Substitutions in a nanobody against a helix-turn-helix regulator

The target was a helix-turn-helix transcriptional regulator from Paracoccus pantotrophus.

Target sequence: MKLRAIRESKGLSQAQLGELIGKDQATVQRAETMHKSAKLETYIACADALGVELSDIFTESRSDEEALLVIAYRSASSAARSRVLANLSEAEALPTEDDSRAKKADKGLGG

Starting nanobody, numbered sequentially along the chain: QVQLVESGGGLVQAGGSLRLSCAASGNIGDKSVAGWYRQTPGSQRELVATIVLLRDRPAGNTNYVDSVKGRFTISGDNAKNTVYLQMSSLKPEDTAVYYCNLWALRSTGYGSDEYWGQGTQVTVSS

The predicted pose of the binder on its target:
């Protein structure tokens, strides 16, 4: 969760961000702490007011290695993609069940 | 399109006062954040103060860096689309180029635009 860091980098208090989105400071505080009562609408409004993507708020930062892997995968042929996925499926991995979805992720350069 | 024009900088003796102005031209929308930042050569631009601007009511909450609290006051004039920084009890350490900044929320409710002024020099002599 990066909402607080992004807000602070823009020179804003929680009360100020609340004003921009039509909410109070407590609403922003609950969003920054990921309180169960925080609404998706609040996160979207915060991202909009801060000039960032919604994903920028929820991502700690994708490693450079992960970013390069995604770029390489999207640029690879269908055969190469399948081989990469097969290799990863055979490794000792965290419990991830959706290898078939990765084969459909991108039929061309996403550009 | 928004253009920001700063004014009010100059040379002042320590302990003195200055008032900086930042006039915004164009449509700043219903909600925005105006701010003052300052920079000395070889350093990063640093926050001084920010204020929320709301078209349909008086200017909202302010935020200040600790080093200027009690000495500087940011304010807005919605009728003139202008933001002020009243600087009092000035110190030589306050010498910098002061930049006006504006975050304007788009009227569609998605996205925001950032604008910077060209800066105004403030020099505080001992």
């Amino acid at each position: 969760m990066k909402l607080r860091a992004i807000r602070e980098s823009k020179g804003l208090s929680q009360a100020q961000l609340g004003e921009l989105i039509g909410k109070d400071q407590a609403t922003v505080q609950r969003a920054e702490t990921m309180h169960k009562s925080a609404k998706l609408e609040t996160y979207i409004a915060c991202a909009d007011a801060l000039g960032v993507e919604l994903s920028d708020i929820f991502t700690e930062s994708r490693s450079d290695e992960e970013a390069l892997l995604v770029i390489a995968y999207r640029s690879a042929s269908s055969a190469a993609r399948s081989r990469v996925l097969a290799n990863l499926s055979e490794a000792e991995a965290l419990p991830t069940e959706d290898d078939s979805r990765a084969k459909k992720a991108d039929k061309g350069l996403g550009g | 399109q928004v253009q920001l024009v700063e004014s009010g900088g100059g040379l002042v003796q320590a302990g003195g006062s200055l008032r900086l102005s930042c006039a915004a031209s164009g449509n700043i929308g219903d909600k925005s954040v105006a701010g003052w930042y300052r920079q000395t050569p070889g350093s990063q631009r640093e926050l001084v103060a920010t204020i929320v601007l709301l078209r349909d009511r008086p200017a909202g909450n302010t935020n200040y860096v600790d080093s200027v609290k009690g000495r500087f006051t940011i304010s807005g004039d919605n009728a003139k689309n202008t933001v002020y920084l009243q600087m009092s009890s000035l110190k030589p350490e306050d010498t910098a180029v002061y930049y006006c900044n504006l975050w304007a929320l788009r009227s569609t409710g998605y996205g925001s635009d950032e604008y910077w002024g060209q800066g105004t020099q403030v020099t505080v002599s001992s």

Every structure and every judgment of binding below came from prediction, and none was measured.

1. With K31R in CDR1 and L105I in CDR3, the first design ranked better than the starting nanobody. Arg31 kept the lysine's hydrogen bond to the backbone of target Leu20 and added a salt bridge to target Asp48, perhaps through its longer reach. Ile105, like the leucine, lay against target Leu20 and Ala49. The salt bridge was a plausible source of the gain, though neither substitution was tested alone. Both were carried forward.

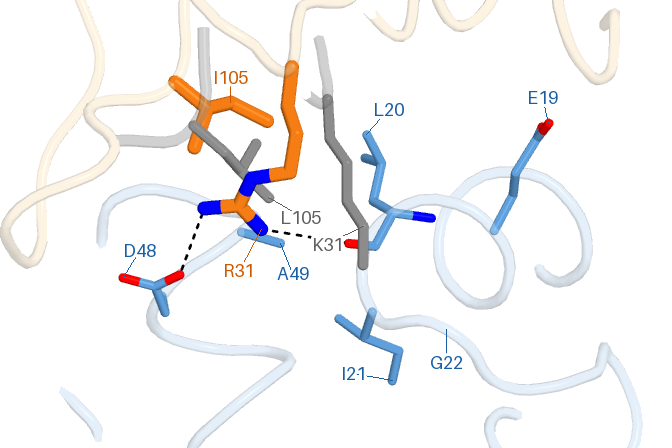
K31R and L105I near target Leu20, Asp48 and Ala49, with old side chains gray, new ones orange and target residues blue. Throughout, dashed lines are the polar contacts of just the one model drawn; the discussion ignores those that don't recur across predictions.

2. Adding S112P and E114D in CDR3 gave a design expected to be a stronger binder, and it became the best so far. Ser112 had only grazed target Gly51, whereas the proline ring rested on both Leu50 and Gly51. The binder's Trp103 also gained contact with target Leu50. Neither residue at 114 touched the target steadily, so closer nonpolar packing seemed the likelier explanation.

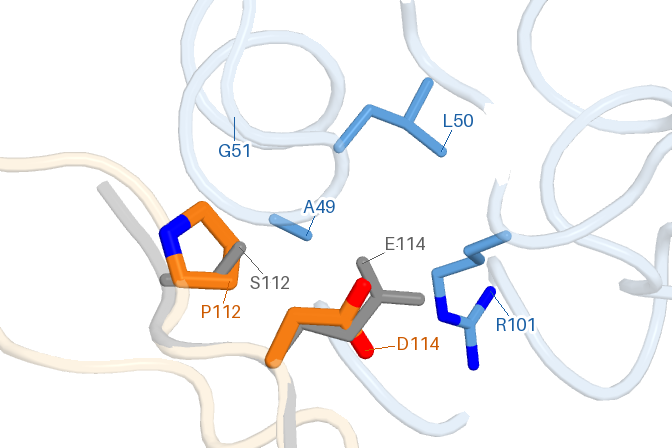
S112P and E114D with target Ala49, Leu50 and Gly51, the old binder overlaid on the new pose.

3. The CDR3 pair W103Y and I105E ranked far worse than design 2 and was dropped. Trp103 had covered target Lys10, Leu12 and Leu50, but the smaller tyrosine only brushed Lys10. Glu105 lost the isoleucine's contacts with target Leu20 and Ala49, and the pose shifted. A carboxylate probably suited this nonpolar patch poorly.

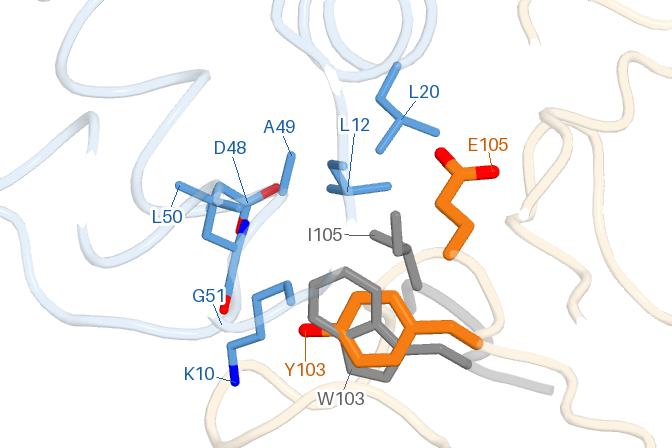
W103Y and I105E among target Lys10, Leu12, Leu20, Ala49 and Leu50.

4. W103R and S107D, both in CDR3, left the ranking about level with design 2, which remained the best so far. Arg103 gave up the tryptophan's contacts with target Leu12 and Leu50, but stayed against Lys10 and formed a hydrogen bond to its backbone. That bond may have offset the lost packing. Position 107 had no steady contact before or after.

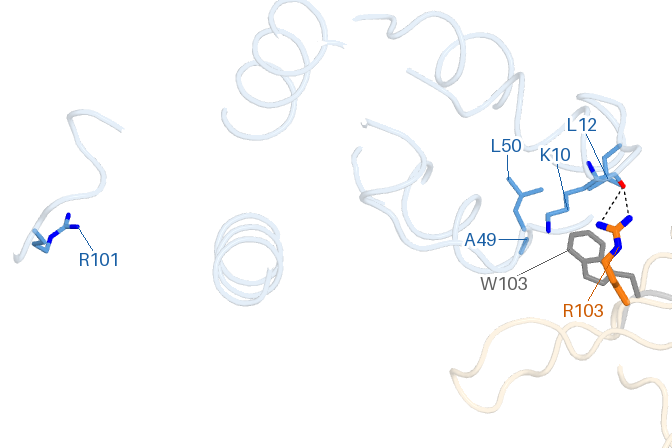
W103R beside target Lys10, Leu12 and Leu50.

5. A design carrying R31H in CDR1 and V52Y in CDR2 was expected to be a far weaker binder than design 2. It could not be placed reliably on the target and was discarded. Histidine, shorter and mostly neutral, was unlikely to reproduce arginine's bonds to target Leu20 and Asp48. Tyrosine may have been too large for the space Val52 had filled against target Gln16, Glu19 and Leu20.

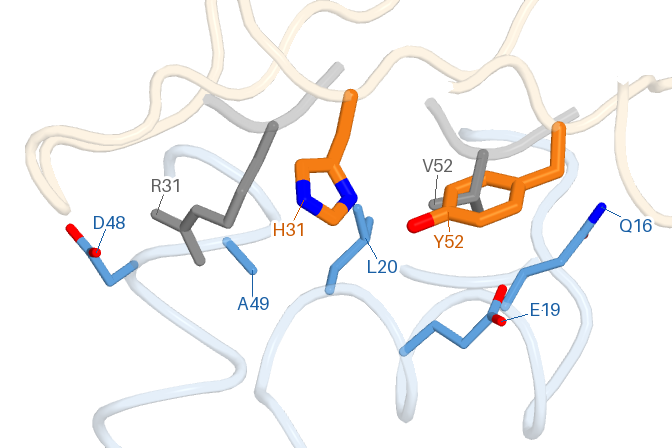
R31H and V52Y near target Gln16, Glu19, Leu20 and Asp48.

6. V33E in CDR1 with V52G in CDR2 ranked far worse, leaving design 2 in place. The binding mode became uncertain. Both valines had leaned on target Leu20, with Val33 also meeting target Leu12. Glutamate would have brought a charge to these leucines, and glycine would have left a gap, so either could have been responsible.

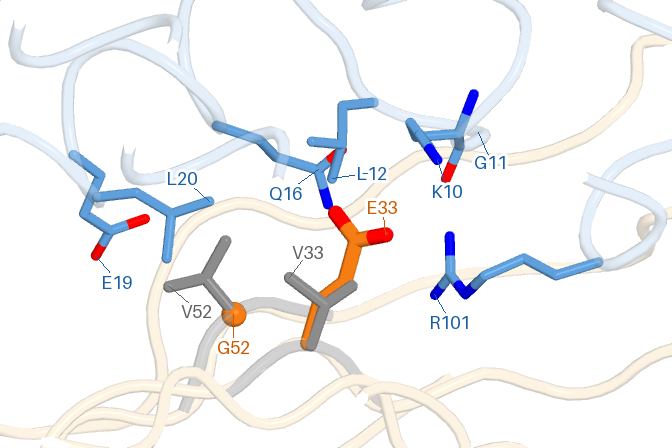
V33E and V52G near target Leu12, Gln16 and Leu20, the variant overlaid on the earlier pose.

7. Combining I28T in CDR1, D56G in CDR2 and W103R in CDR3 produced a design that ranked better than design 2 and replaced it. Arg103 again traded contact with target Leu12 and Leu50 for a hydrogen bond to the Lys10 backbone, and the pose shifted. Positions 28 and 56 had no steady contacts in either form. Since W103R had brought no gain alongside S107D, the contacts alone did not explain this one.

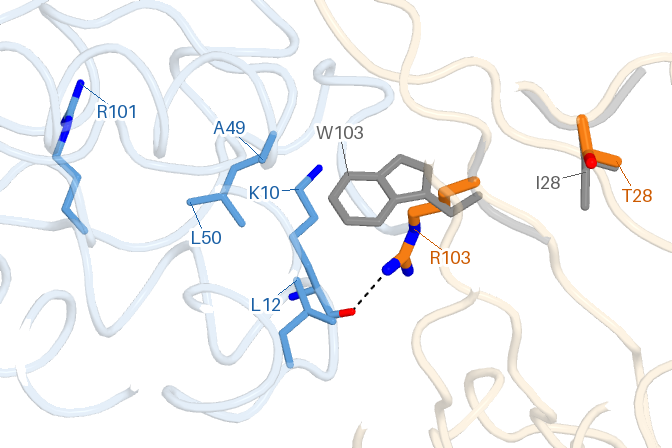
W103R and I28T, with target Lys10, Leu12 and Leu50.

8. L54F in CDR2 and P112V in CDR3 were together expected to make a stronger binder than design 7, and both were kept. Phe54 lay against target Glu19 as the leucine had, offering a broader face. Pro112 had lost its steady contact in design 7, and valine restored packing against target Gly51. Either may have helped, even though the binder's framework Asn61 no longer packed against target Gln16.

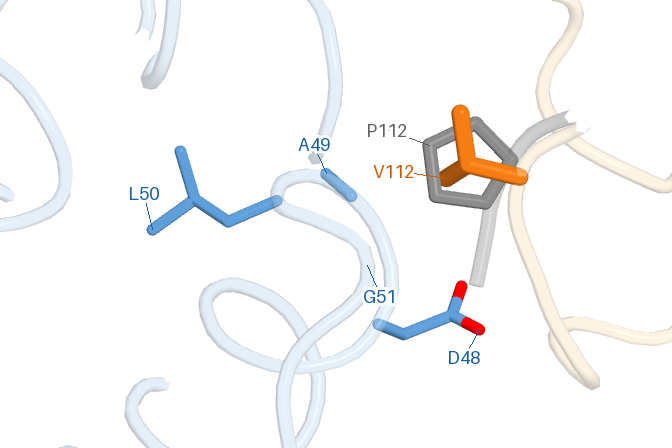
P112V beside target Leu50 and Gly51, the old binder overlaid on the new pose.

9. Against design 8, I51H in CDR2 with R103D in CDR3 ranked far worse and was rejected. No dependable complex emerged. An aspartate side chain could not donate the hydrogen bond that Arg103 had made to the backbone of target Lys10. Ile51 had only skimmed target Gln16, so any harm from histidine may have come through the nanobody's own fold.

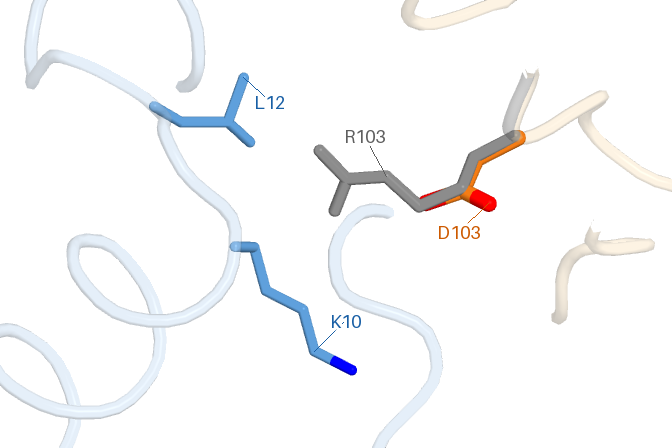
R103D near target Lys10 and Leu12, the variant overlaid on the earlier pose.

10. The design with I51L in CDR2 and R103P and G109R in CDR3 also ranked far worse than design 8. Its position on the target was unresolved. Proline had no donor for the backbone of target Lys10 and may have distorted the loop. The binder's Ile51 and Gly109 had made only marginal contact, with target Gln16 and Asp48 respectively, and their share of the loss was unclear.

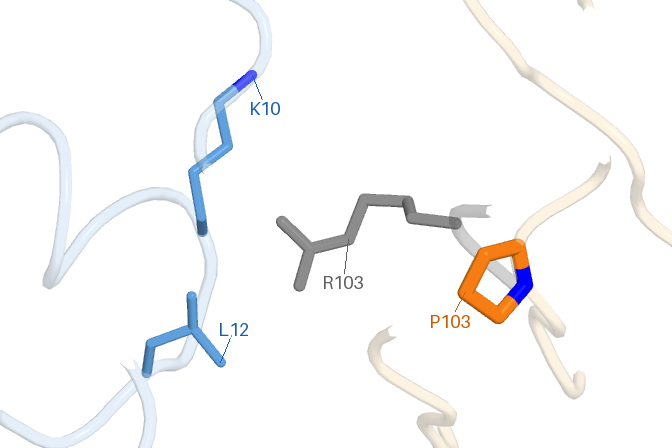
R103P near target Lys10 and Leu12, the variant overlaid on the earlier pose.

11. A far weaker binder was expected from R31I in CDR1 with R103D in CDR3, so design 8 stood. The prediction gave no trustworthy pose. Replacing both arginines removed the side chains that had bonded to the target backbone at Leu20 and Lys10, along with the salt bridge to target Asp48. Neither replacement could supply those bonds.

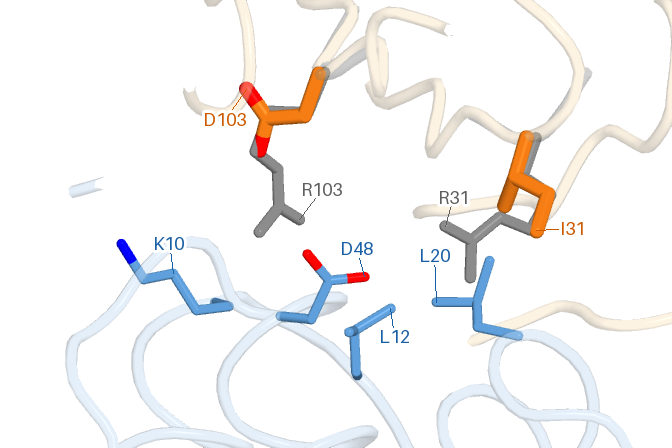
R31I and R103D near target Lys10, Leu20 and Asp48, the variant overlaid on the earlier pose.

12. T50A in CDR2 and I105V in CDR3 ranked far worse and were set aside. The docking became unreliable. Thr50 had hydrogen-bonded to target Gln16 and the backbone of Gly11, and alanine lacked its hydroxyl. Valine also shortened the side chain that had reached target Leu20 and Ala49. The lost hydroxyl looked the more serious change, but its effect was not isolated.

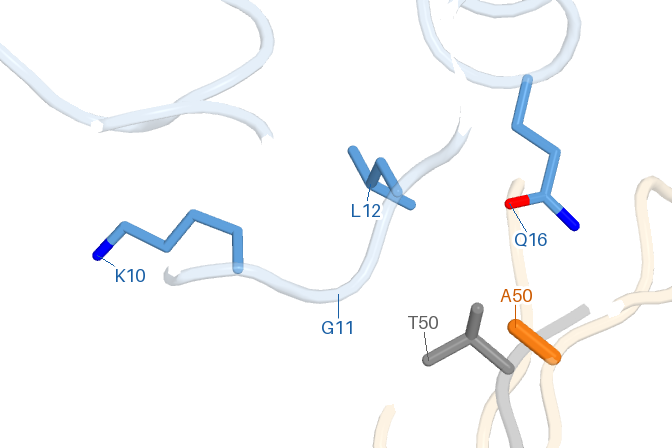
T50A beside target Gly11 and Gln16.

13. With V52M in CDR2 and V112K in CDR3, the design was expected to be a far weaker binder, and neither was retained. No convincing pose was found. Val52 had fitted against target Gln16 and Leu20, and Val112 against target Gly51. Long, flexible side chains, one of them charged, may have fitted these close contacts less well.

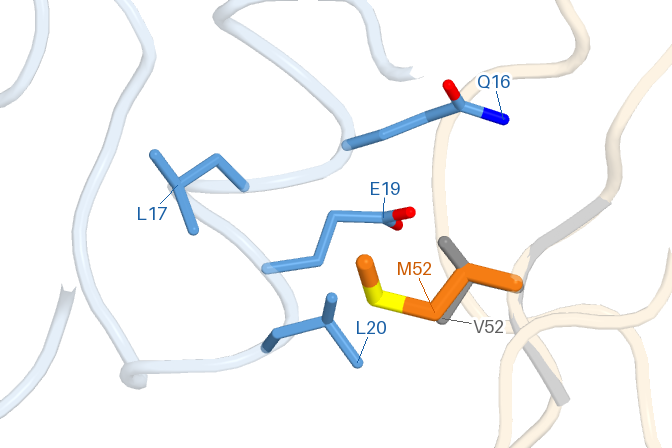
V52M near target Gln16, Glu19 and Leu20, the variant overlaid on the earlier pose.

14. Design 8 also stayed ahead of T50Y in CDR2 with Y110F in CDR3, which ranked far worse. The complex was poorly defined. Tyrosine kept a hydroxyl at 50, but on a bulky ring that probably could not take up threonine's bonds to target Gly11 and Gln16. The binder's Tyr110 had made only glancing contact with target Asp48.

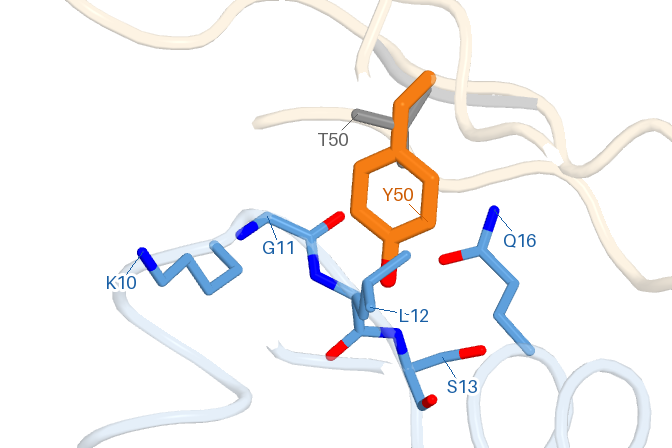
T50Y near target Gly11, Ser13 and Gln16, the variant overlaid on the earlier pose.

15. The neighboring CDR3 substitutions Y110N, G111N and V112I ranked far worse and were not kept. The nanobody could not be located on the target with confidence. Its Tyr110 and Gly111 had merely brushed target Asp48, and isoleucine only modestly enlarged the valine against target Gly51. These contacts explained little, though losing glycine may have altered the loop's shape.

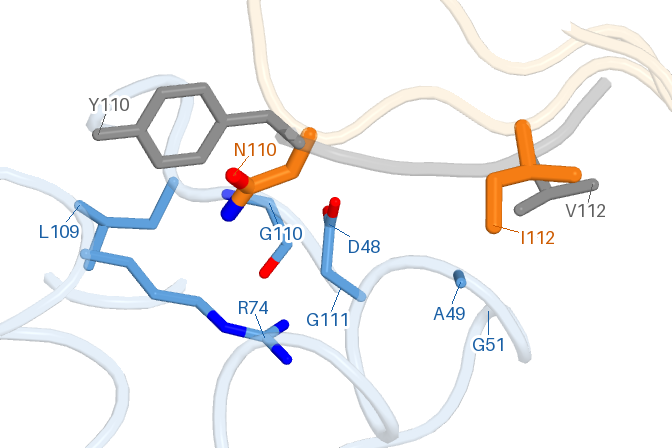
Y110N and V112I with target Asp48, Ala49 and Gly51, the variant overlaid on the earlier pose.

16. R103I and V112P in CDR3 gave a design expected to be a far weaker binder than design 8, and it was dropped. Ile103 still lay against target Lys10, and Pro112 against target Gly51, but the hydrogen bond to the Lys10 backbone was gone. Proline had been tolerated at 112 earlier, which pointed to position 103 without proving it.

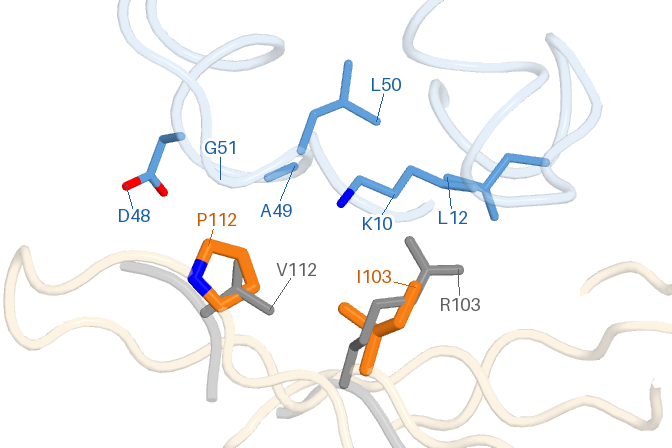
R103I and V112P near target Lys10, Leu50 and Gly51.

17. G109K and Y110W in CDR3 ranked far worse than design 8. The original residues had lightly touched target Asp48, while their larger replacements made no steady contact. The binder's Arg31 also lost its salt bridge to Asp48, suggesting that changes in this loop could disturb a bond made by CDR1.

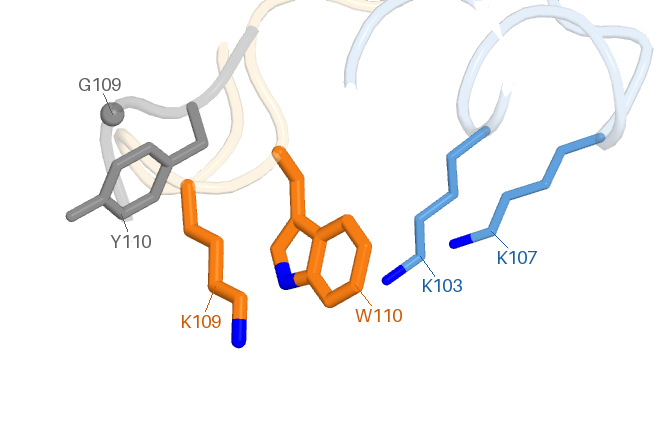
G109K and Y110W with target Lys103 and Lys107, the old binder overlaid on the new pose.

Design 8 was the best overall and ranked far better than the start, with a confidently predicted interface. It carried I28T, K31R, L54F, D56G, W103R, L105I, S112V and E114D.

Final sequence: QVQLVESGGGLVQAGGSLRLSCAASGNTGDRSVAGWYRQTPGSQRELVATIVLFRGRPAGNTNYVDSVKGRFTISGDNAKNTVYLQMSSLKPEDTAVYYCNLRAIRSTGYGVDDYWGQGTQVTVSS

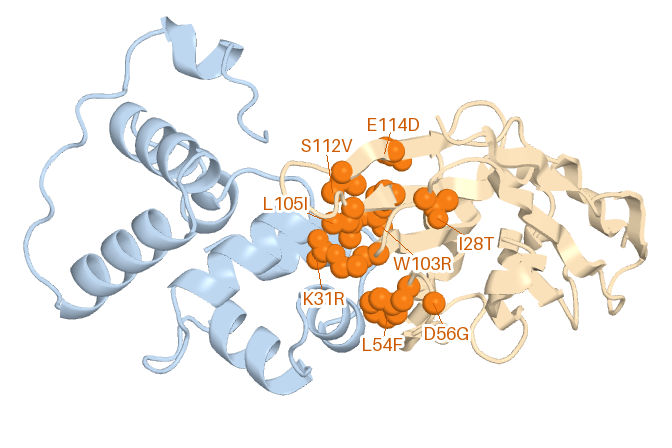
The final complex, with the target pale blue, the binder pale orange and side chains that differ from the start as orange spheres.

The predictions favored a binder that combined hydrogen bonds to the target's backbone with close nonpolar packing. The binder's Arg31 bonded to target Leu20 and Asp48, and its Thr50 to target Gly11 and Gln16. At 103, arginine bonded to target Lys10, although tryptophan's broader packing had served comparably in one design. The framework, never varied, contributed Leu47 and Asn63 at target Gly11 and Asn61 at target Gln16 and Glu19.

For packing, the favored residues were Val33, Val52 and Ile105 around target Leu20, Phe54 against target Glu19, and valine, or earlier proline, at 112 against target Gly51. Designs ranked far worse when they replaced Arg31, Thr50 or Val52, put charge at 33, 105 or 112, placed aspartate, proline, isoleucine or tyrosine at 103, or altered position 51 or the loop at 109 to 111. Because substitutions always came in groups, these cautions applied more firmly to the combinations than to any single residue.